# Shaping a nanobody against a RelE/ParE family toxin

The target is a RelE/ParE family toxin from a type II toxin-antitoxin system of Burkholderiales, possibly one domain of the full protein. Its site combines helical surface with neighboring strands and a connecting loop.

Target sequence: MSIPVNARVRAVPNFLACLLAARAFMEEQDTASAPSRFKKLQAEVVKARALLSFAPASGRPARFLDAKSGWGQFQSEQARQLARALGMPELRELVLARHVVLYAHSKQDVVLLSMRHERQLAYRLQ

Starting nanobody, the binder: QVQLQESGGGLVQAGGSLTLSCAVSGLTFRTHPMGWFRQAPGKEREFVAAIEPIDGSTYYTDSVKGRFTISRDNAKNTVFLQMNSLKPEDTAVYYCAASNWYFFRPSDSPEDYAYWGQGTQVTVSS

Predicted structure:
Amino acid sequence: MSIPVNARVRAVPNFLACLLAARAFMEEQDTASAPSRFKKLQAEVVKARALLSFAPASGRPARFLDAKSGWGQFQSEQARQLARALGMPELRELVLARHVVLYAHSKQDVVLLSMRHERQLAYRLQ
Amino acid sequence: QVQLQESGGGLVQAGGSLTLSCAVSGLTFRTHPMGWFRQAPGKEREFVAAIEPIDGSTYYTDSVKGRFTISRDNAKNTVFLQMNSLKPEDTAVYYCAASNWYFFRPSDSPEDYAYWGQGTQVTVSS
């Protein structure tokens, strides 16, 4: 068991835009069920906040940072630039039921940067 | 360029009501937390109310609970503060503020807000 850190967890506006995009997609699929499905996603994000506050390194290292394709390398550079601007050296992913959260962290801080559906190939980073 | 412009201040008798408005431009309004702060003569700037961007959750300082209501209109890029049952101790310059950070609960700390309006005077007479 790791020692609790009580890290400060924040999210950038782009992460909130990703939440709104997920809600819009749910509404396109089925307007009637979208509020319930979005509430479940919001609950997952709240649980993710608590987990990452306790243990910032709980997510896996971001795999797309090792990509060799032109698109993968472009996305890696965007994510690294964001992490550098925040002064947070570690980029990780936390897997939810149907989504993946990209975040940067240091020892005592976590910033949620983006979120994608598990079947999507890339994050929105701006 | 981000701009926040308050309006609606003025002189009102105790027990009266005022609605403050803050028009916001230069950012994606619907993904930024918004807040109201106030500063009375000879006092530090203090938190009044905040509203989250996605689900519209609100938070109030104790002295205004039940009397003040913060709301946002994403279509108009505007945040409001409805002030009812006004008291002389509510006399202050009221500032609208926007954050670049979502904290999973609204922040009551001025240093967490990156953008500020110029303020609007509210004076409550006996």

Nobody has measured binding here; all structures and outcomes are computed predictions. Numbering runs sequentially along each chain rather than following an antibody scheme. Each round changes the binder's parent sequence, meaning the best design so far.

## Round 1

Binder T31, in CDR1, rests against target P13, L16 and A17. What does T31→V do?

Prediction: The variant scores above the parent sequence and replaces it. Valine keeps all three contacts, and binder I54 gains target L19. Exchanging a hydroxyl for a methyl probably suits this nonpolar helical patch.

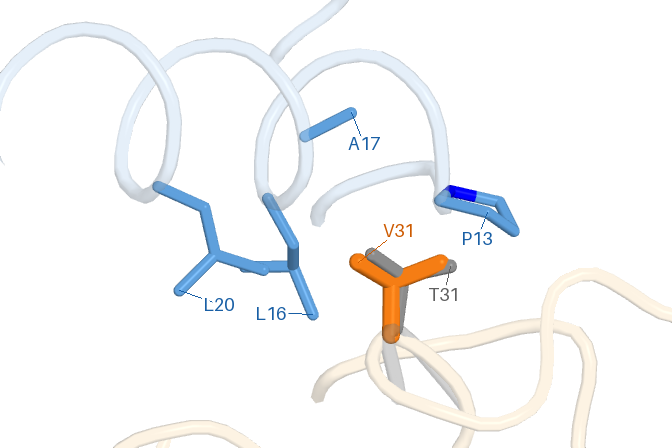
T31→V beside target P13, L16, A17 and L20, with the old side chain gray, the new one orange and target residues blue. Dashes in these pictures mark polar contacts in a single prediction; a bond that most other predictions lack is treated as absent in the text.

## Round 2

In CDR2, I54 packs against target L16, L19, L20 and F38. How does I54→G fare?

Prediction: It scores far below the parent sequence, with no reliable binding pose. Glycine has no side chain, so it presumably leaves this hydrophobic cluster uncovered.

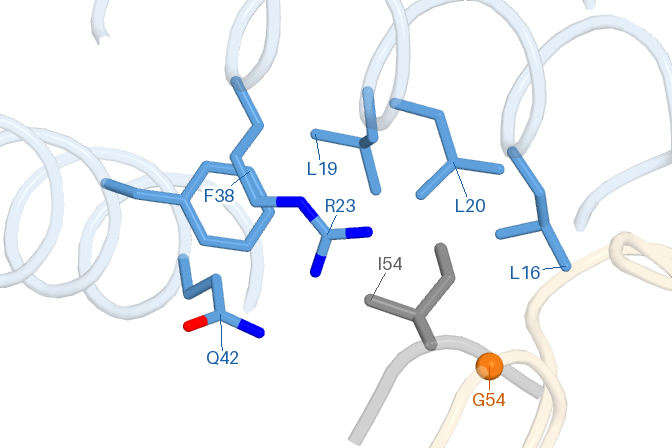
I54→G overlaid on the parent's pose, near target L16, L19, L20 and F38.

## Round 3

N100, in CDR3, only grazes target A11, V12 and P13. What follows from N100→T?

Prediction: The design scores below its parent. Threonine grazes the same residues, so the contacts do not explain the drop.

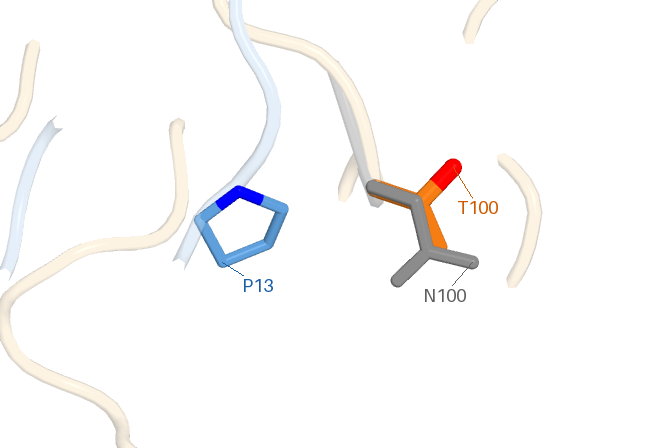
N100→T near target P13.

## Round 4

Binder N100 lightly touches target A11, V12 and P13, while F103 lies against target R10. What happens with N100→H and F103→P?

Prediction: Together they score far below the parent sequence. H100 brushes only P13, and P103 just grazes V9 and R10. Binder F104 gains target A11, while I54 loses L19. Losing the ring against R10 or constraining the backbone could be responsible, but histidine may contribute too.

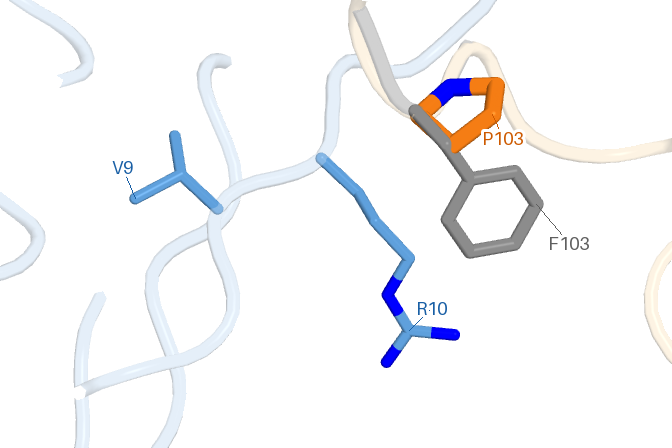
F103→P beside target V9 and R10.

## Round 5

W101, in CDR3, covers target R10, V12, L86 and V111. How does W101→D compare?

Prediction: This change scores below the parent sequence. Aspartate packs against R10 and forms a salt bridge with it, but the other three contacts disappear, as does binder I54's contact with L19. The charge pair apparently cannot replace a broad aromatic surface.

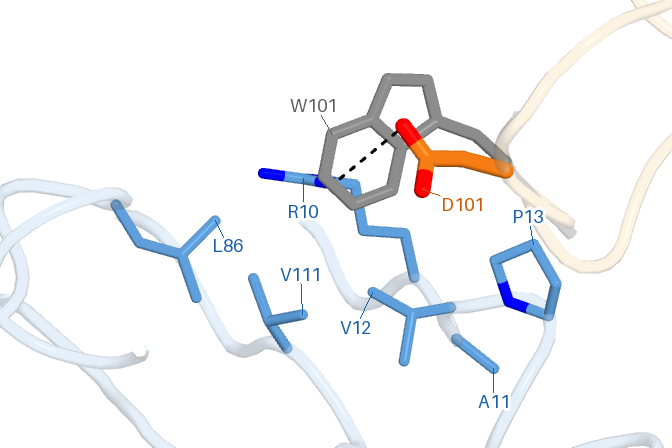
W101→D among target R10, V12, L86 and V111.

## Round 6

Binder Y102 packs against target A11 and L16 and shares a backbone-to-backbone hydrogen bond with A11. What is the effect of Y102→P?

Prediction: The variant scores far below its parent, and the model cannot place it confidently. Proline lacks an amide hydrogen and restricts the backbone, either of which could disrupt the pairing with A11.

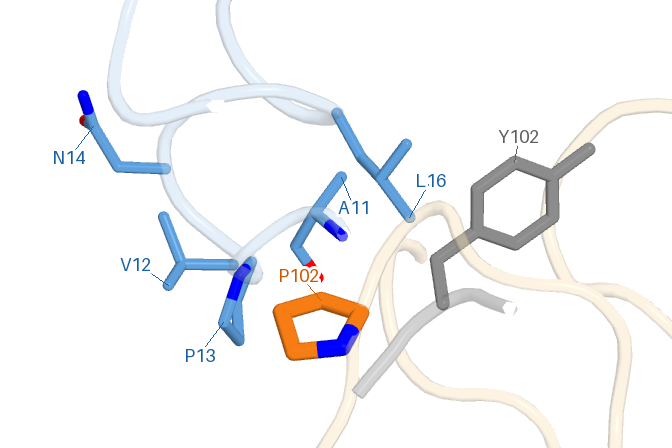
Y102→P overlaid on the parent's pose, near target A11, V12, P13 and L16.

## Round 7

Y102 again starts with its backbone bonded to target A11 and its ring against A11 and L16. What about Y102→G?

Prediction: Glycine scores below the parent sequence. The hydrogen bond survives, but the side-chain packing goes. Binder P53 also loses target L16, and F104 loses V9 and R10. The backbone bond may preserve the pose, with the ring helping to seat nearby residues.

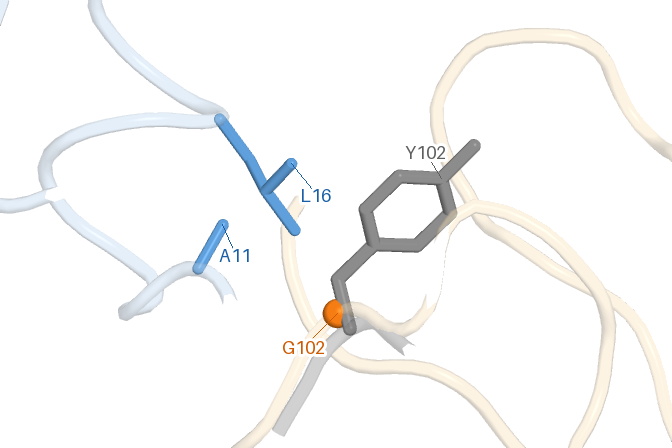
Y102→G beside target A11 and L16.

## Round 8

N100 skims target A11, V12 and P13, and F104, also in CDR3, nestles among target V9, R10, V45, R49 and L112. Where do N100→F and F104→M lead?

Prediction: The pair scores far below the parent sequence, leaving the pose uncertain. Phenylalanine might crowd position 100, or flexible methionine might fill the pocket poorly; the effects cannot be separated.

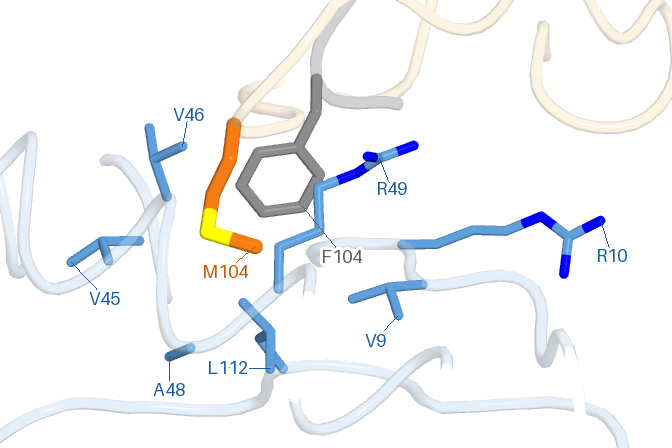
F104→M with target V9, R10, V45, R49 and L112.

## Round 9

Binder I54 meets target L16, L19, L20 and F38, while F104 meets V9, R10, V45, R49 and L112. What comes of I54→G with F104→Y?

Prediction: No dependable pose emerges, and the design scores far below its parent. I54→G did that alone, so this round says little about tyrosine at 104.

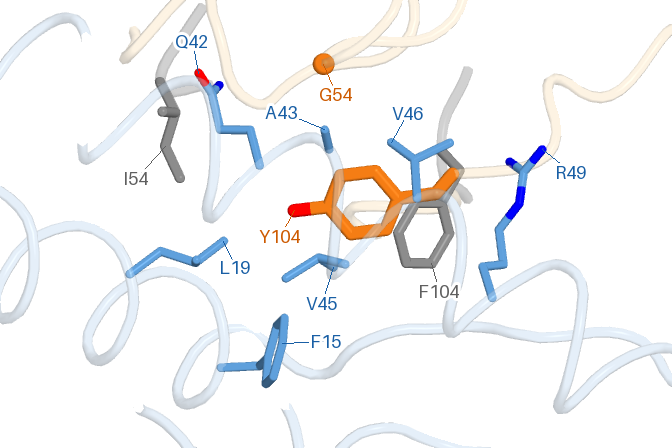
F104→Y and I54→G, with target F15, L19, V45 and R49 among the residues drawn.

## Round 10

P53, in CDR2, leans on target L16, and F104 occupies its pocket beside target V45 and L112. How do P53→F and F104→E perform?

Prediction: They score far below the parent sequence, and the binder shifts. F53 only brushes L16, while E104 contacts R10 and forms a salt bridge with target R8. Binder E52 pairs with target R49, I54 reaches V46 and Y102 reaches P13, but CDR1 loses contacts with P13, A17 and L20. The new salt bridges seemingly cannot offset the lost packing, though neither change is tested alone.

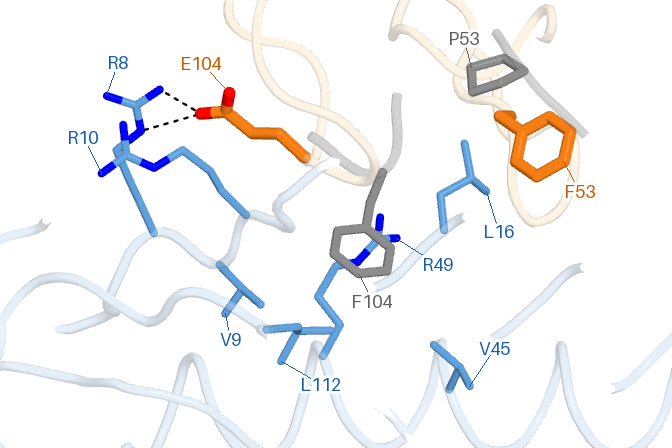
F104→E and P53→F near target R8, R10, L16 and R49.

## Round 11

R30, in CDR1, packs against target L20, close to the likewise positive target R23. W101 covers target R10, V12, L86 and V111. What do R30→E and W101→Y bring?

Prediction: The combination scores above the parent sequence, and both changes carry forward. E30 keeps L20, Y101 retains only R10 and V12, and binder F104 gains target A11. Relieving repulsion near R23 is a plausible benefit, and a smaller ring may suffice at 101, but neither change can take sole credit.

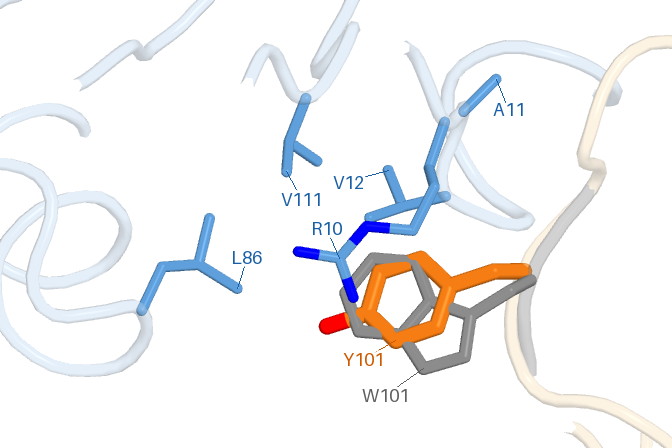
W101→Y among target R10, V12, L86 and V111.

## Round 12

Binder V31 sits against target P13, L16 and A17. How does V31→A turn out?

Prediction: Alanine scores below the parent sequence. It reaches only P13; binder I54 also loses target L16 and L19, and Y102 loses its packing against A11. Valine's bulk probably helps all three loops settle.

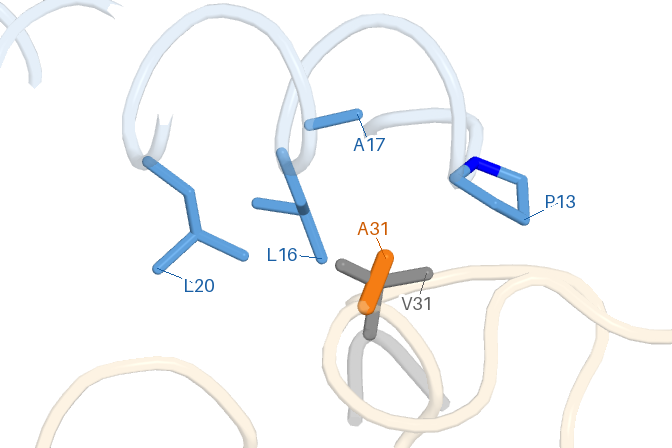
V31→A facing target P13, L16, A17 and L20.

## Round 13

Neither F29 in CDR1 nor D55 in CDR2 touches the target consistently. What results from F29→I and D55→G?

Prediction: This variant scores above its parent and becomes the new parent sequence. Neither new residue makes steady contact, but binder E30 now forms a salt bridge with target R23, and F103 gains R8. Y102 loses its packing against A11. The benefit is presumably indirect, perhaps through loop shape, and could come from either change or both.

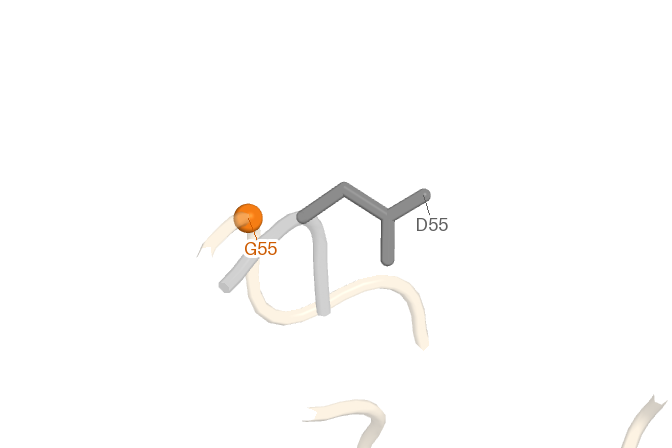
D55→G, with no target residue close enough to be drawn.

## Round 14

Binder Y101 rests on target R10 and V12, and F104 contacts V9, R10, A11, V45, R49 and L112. What happens with Y101→D and F104→G?

Prediction: The result scores far below the parent sequence. D101 keeps R10 and forms a salt bridge with target R8, G104 merely grazes V9, and binder V31 loses target P13. Removing two rings likely costs more than the charge pair returns.

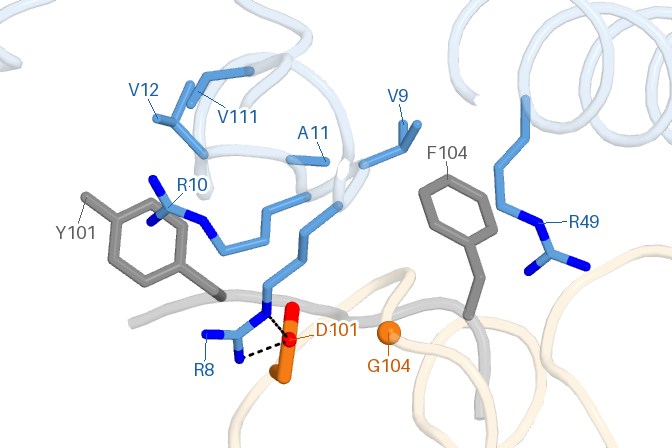
F104→G and Y101→D near target R8, V9, R10, V12 and R49.

## Round 15

Binder E30 touches target L20 and pairs with R23, while F104 fills the pocket between target V9, V45 and their neighbors. How do E30→H and F104→L compare?

Prediction: These changes score far below the parent sequence. H30 keeps L20 but loses the salt bridge. L104 packs only against target R49, with which it makes a backbone hydrogen bond. Both the lost charge pair and the reduced pocket contact may matter.

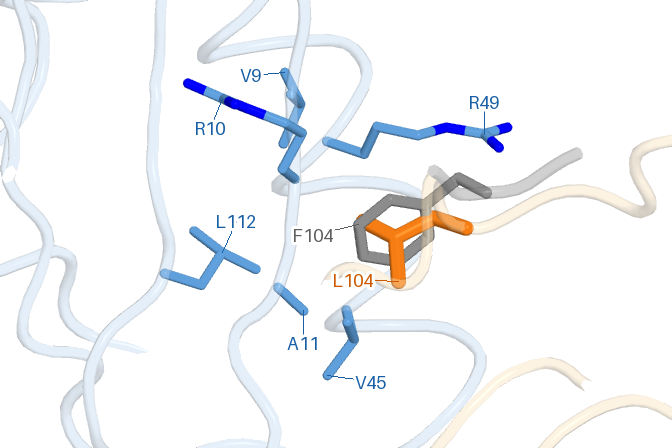
F104→L with target V9, R10, A11, V45, R49 and L112.

## Round 16

Binder N100 brushes target A11, V12 and P13, and F103 lies against target R8 and R10. What do N100→D and F103→Y do?

Prediction: The design scores about level with the parent sequence, which stays in place. Contacts at both positions are unchanged, probably because each replacement closely preserves the original shape.

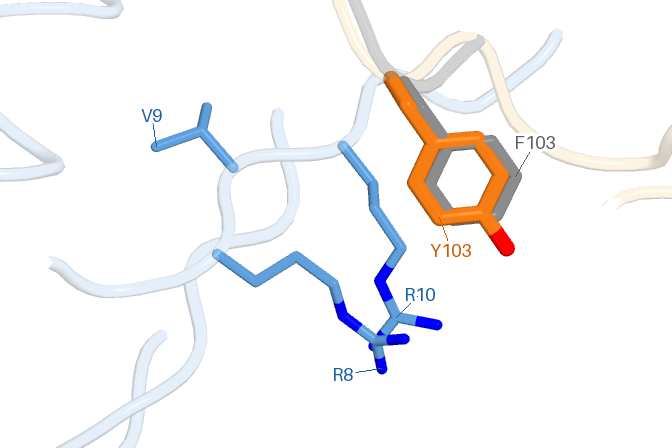
F103→Y beside target R8, V9 and R10.

## Round 17

Binder Y101 covers target R10 and V12, while Y102 touches L16 and bonds to the backbone of A11. What is the outcome of Y101→L with Y102→L?

Prediction: The two leucines score far below the parent sequence and yield no trustworthy pose. Leucine can still make backbone hydrogen bonds, so the loss of one or both flat rings is the likelier cause.

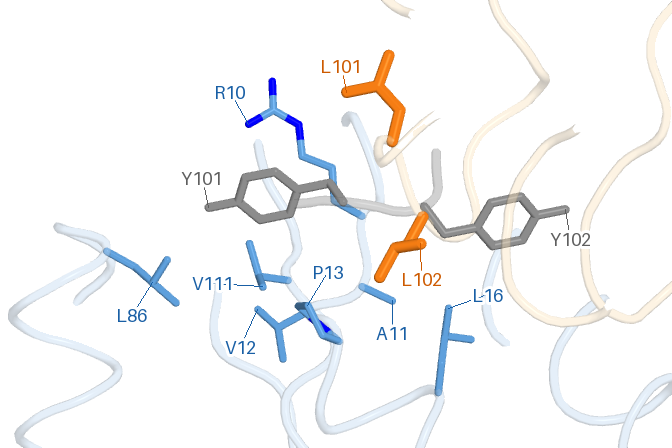
Y102→L and Y101→L near target R10, A11, V12 and L16.

## What this target wants from a binder

The best design comes from round 13 and carries F29→I, R30→E, T31→V, D55→G and W101→Y. It scores far above the starting nanobody, with a confidently predicted interface.

Final sequence: QVQLQESGGGLVQAGGSLTLSCAVSGLTIEVHPMGWFRQAPGKEREFVAAIEPIGGSTYYTDSVKGRFTISRDNAKNTVFLQMNSLKPEDTAVYYCAASNYYFFRPSDSPEDYAYWGQGTQVTVSS

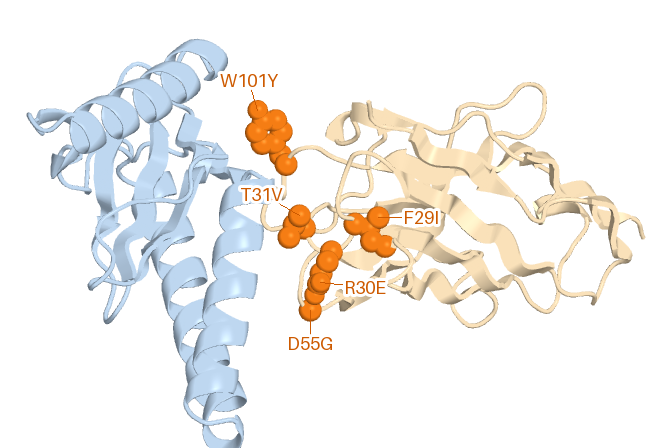
The final complex, with the target pale blue, the binder pale orange and the side chains that differ from the start as orange spheres.

On the helical surface, the predictions favor branched nonpolar side chains: binder V31 against target P13, L16, A17 and L20, and I54 against L16, L20 and F38. Binder H32 and P53 add contacts with P13 and L16. Glutamate at 30 complements target R23, although it arrived alongside another change, as did the noncontacting I29 and G55.

Along the strand, they favor an aromatic CDR3: Y101 over target R10 and V12, Y102 against L16 with its backbone bonded to A11, and phenylalanine or tyrosine at 103 against R8 and R10. F104 fills the pocket formed by target V9, R10, A11, V45, R49 and L112. Every design replacing it scores far below its parent, though each also carries a second change.

The predictions argue against shrinking binder positions 31, 54 or 102, placing proline at 102 or threonine at 100, and trading aromatic packing for salt bridges to the target's arginines.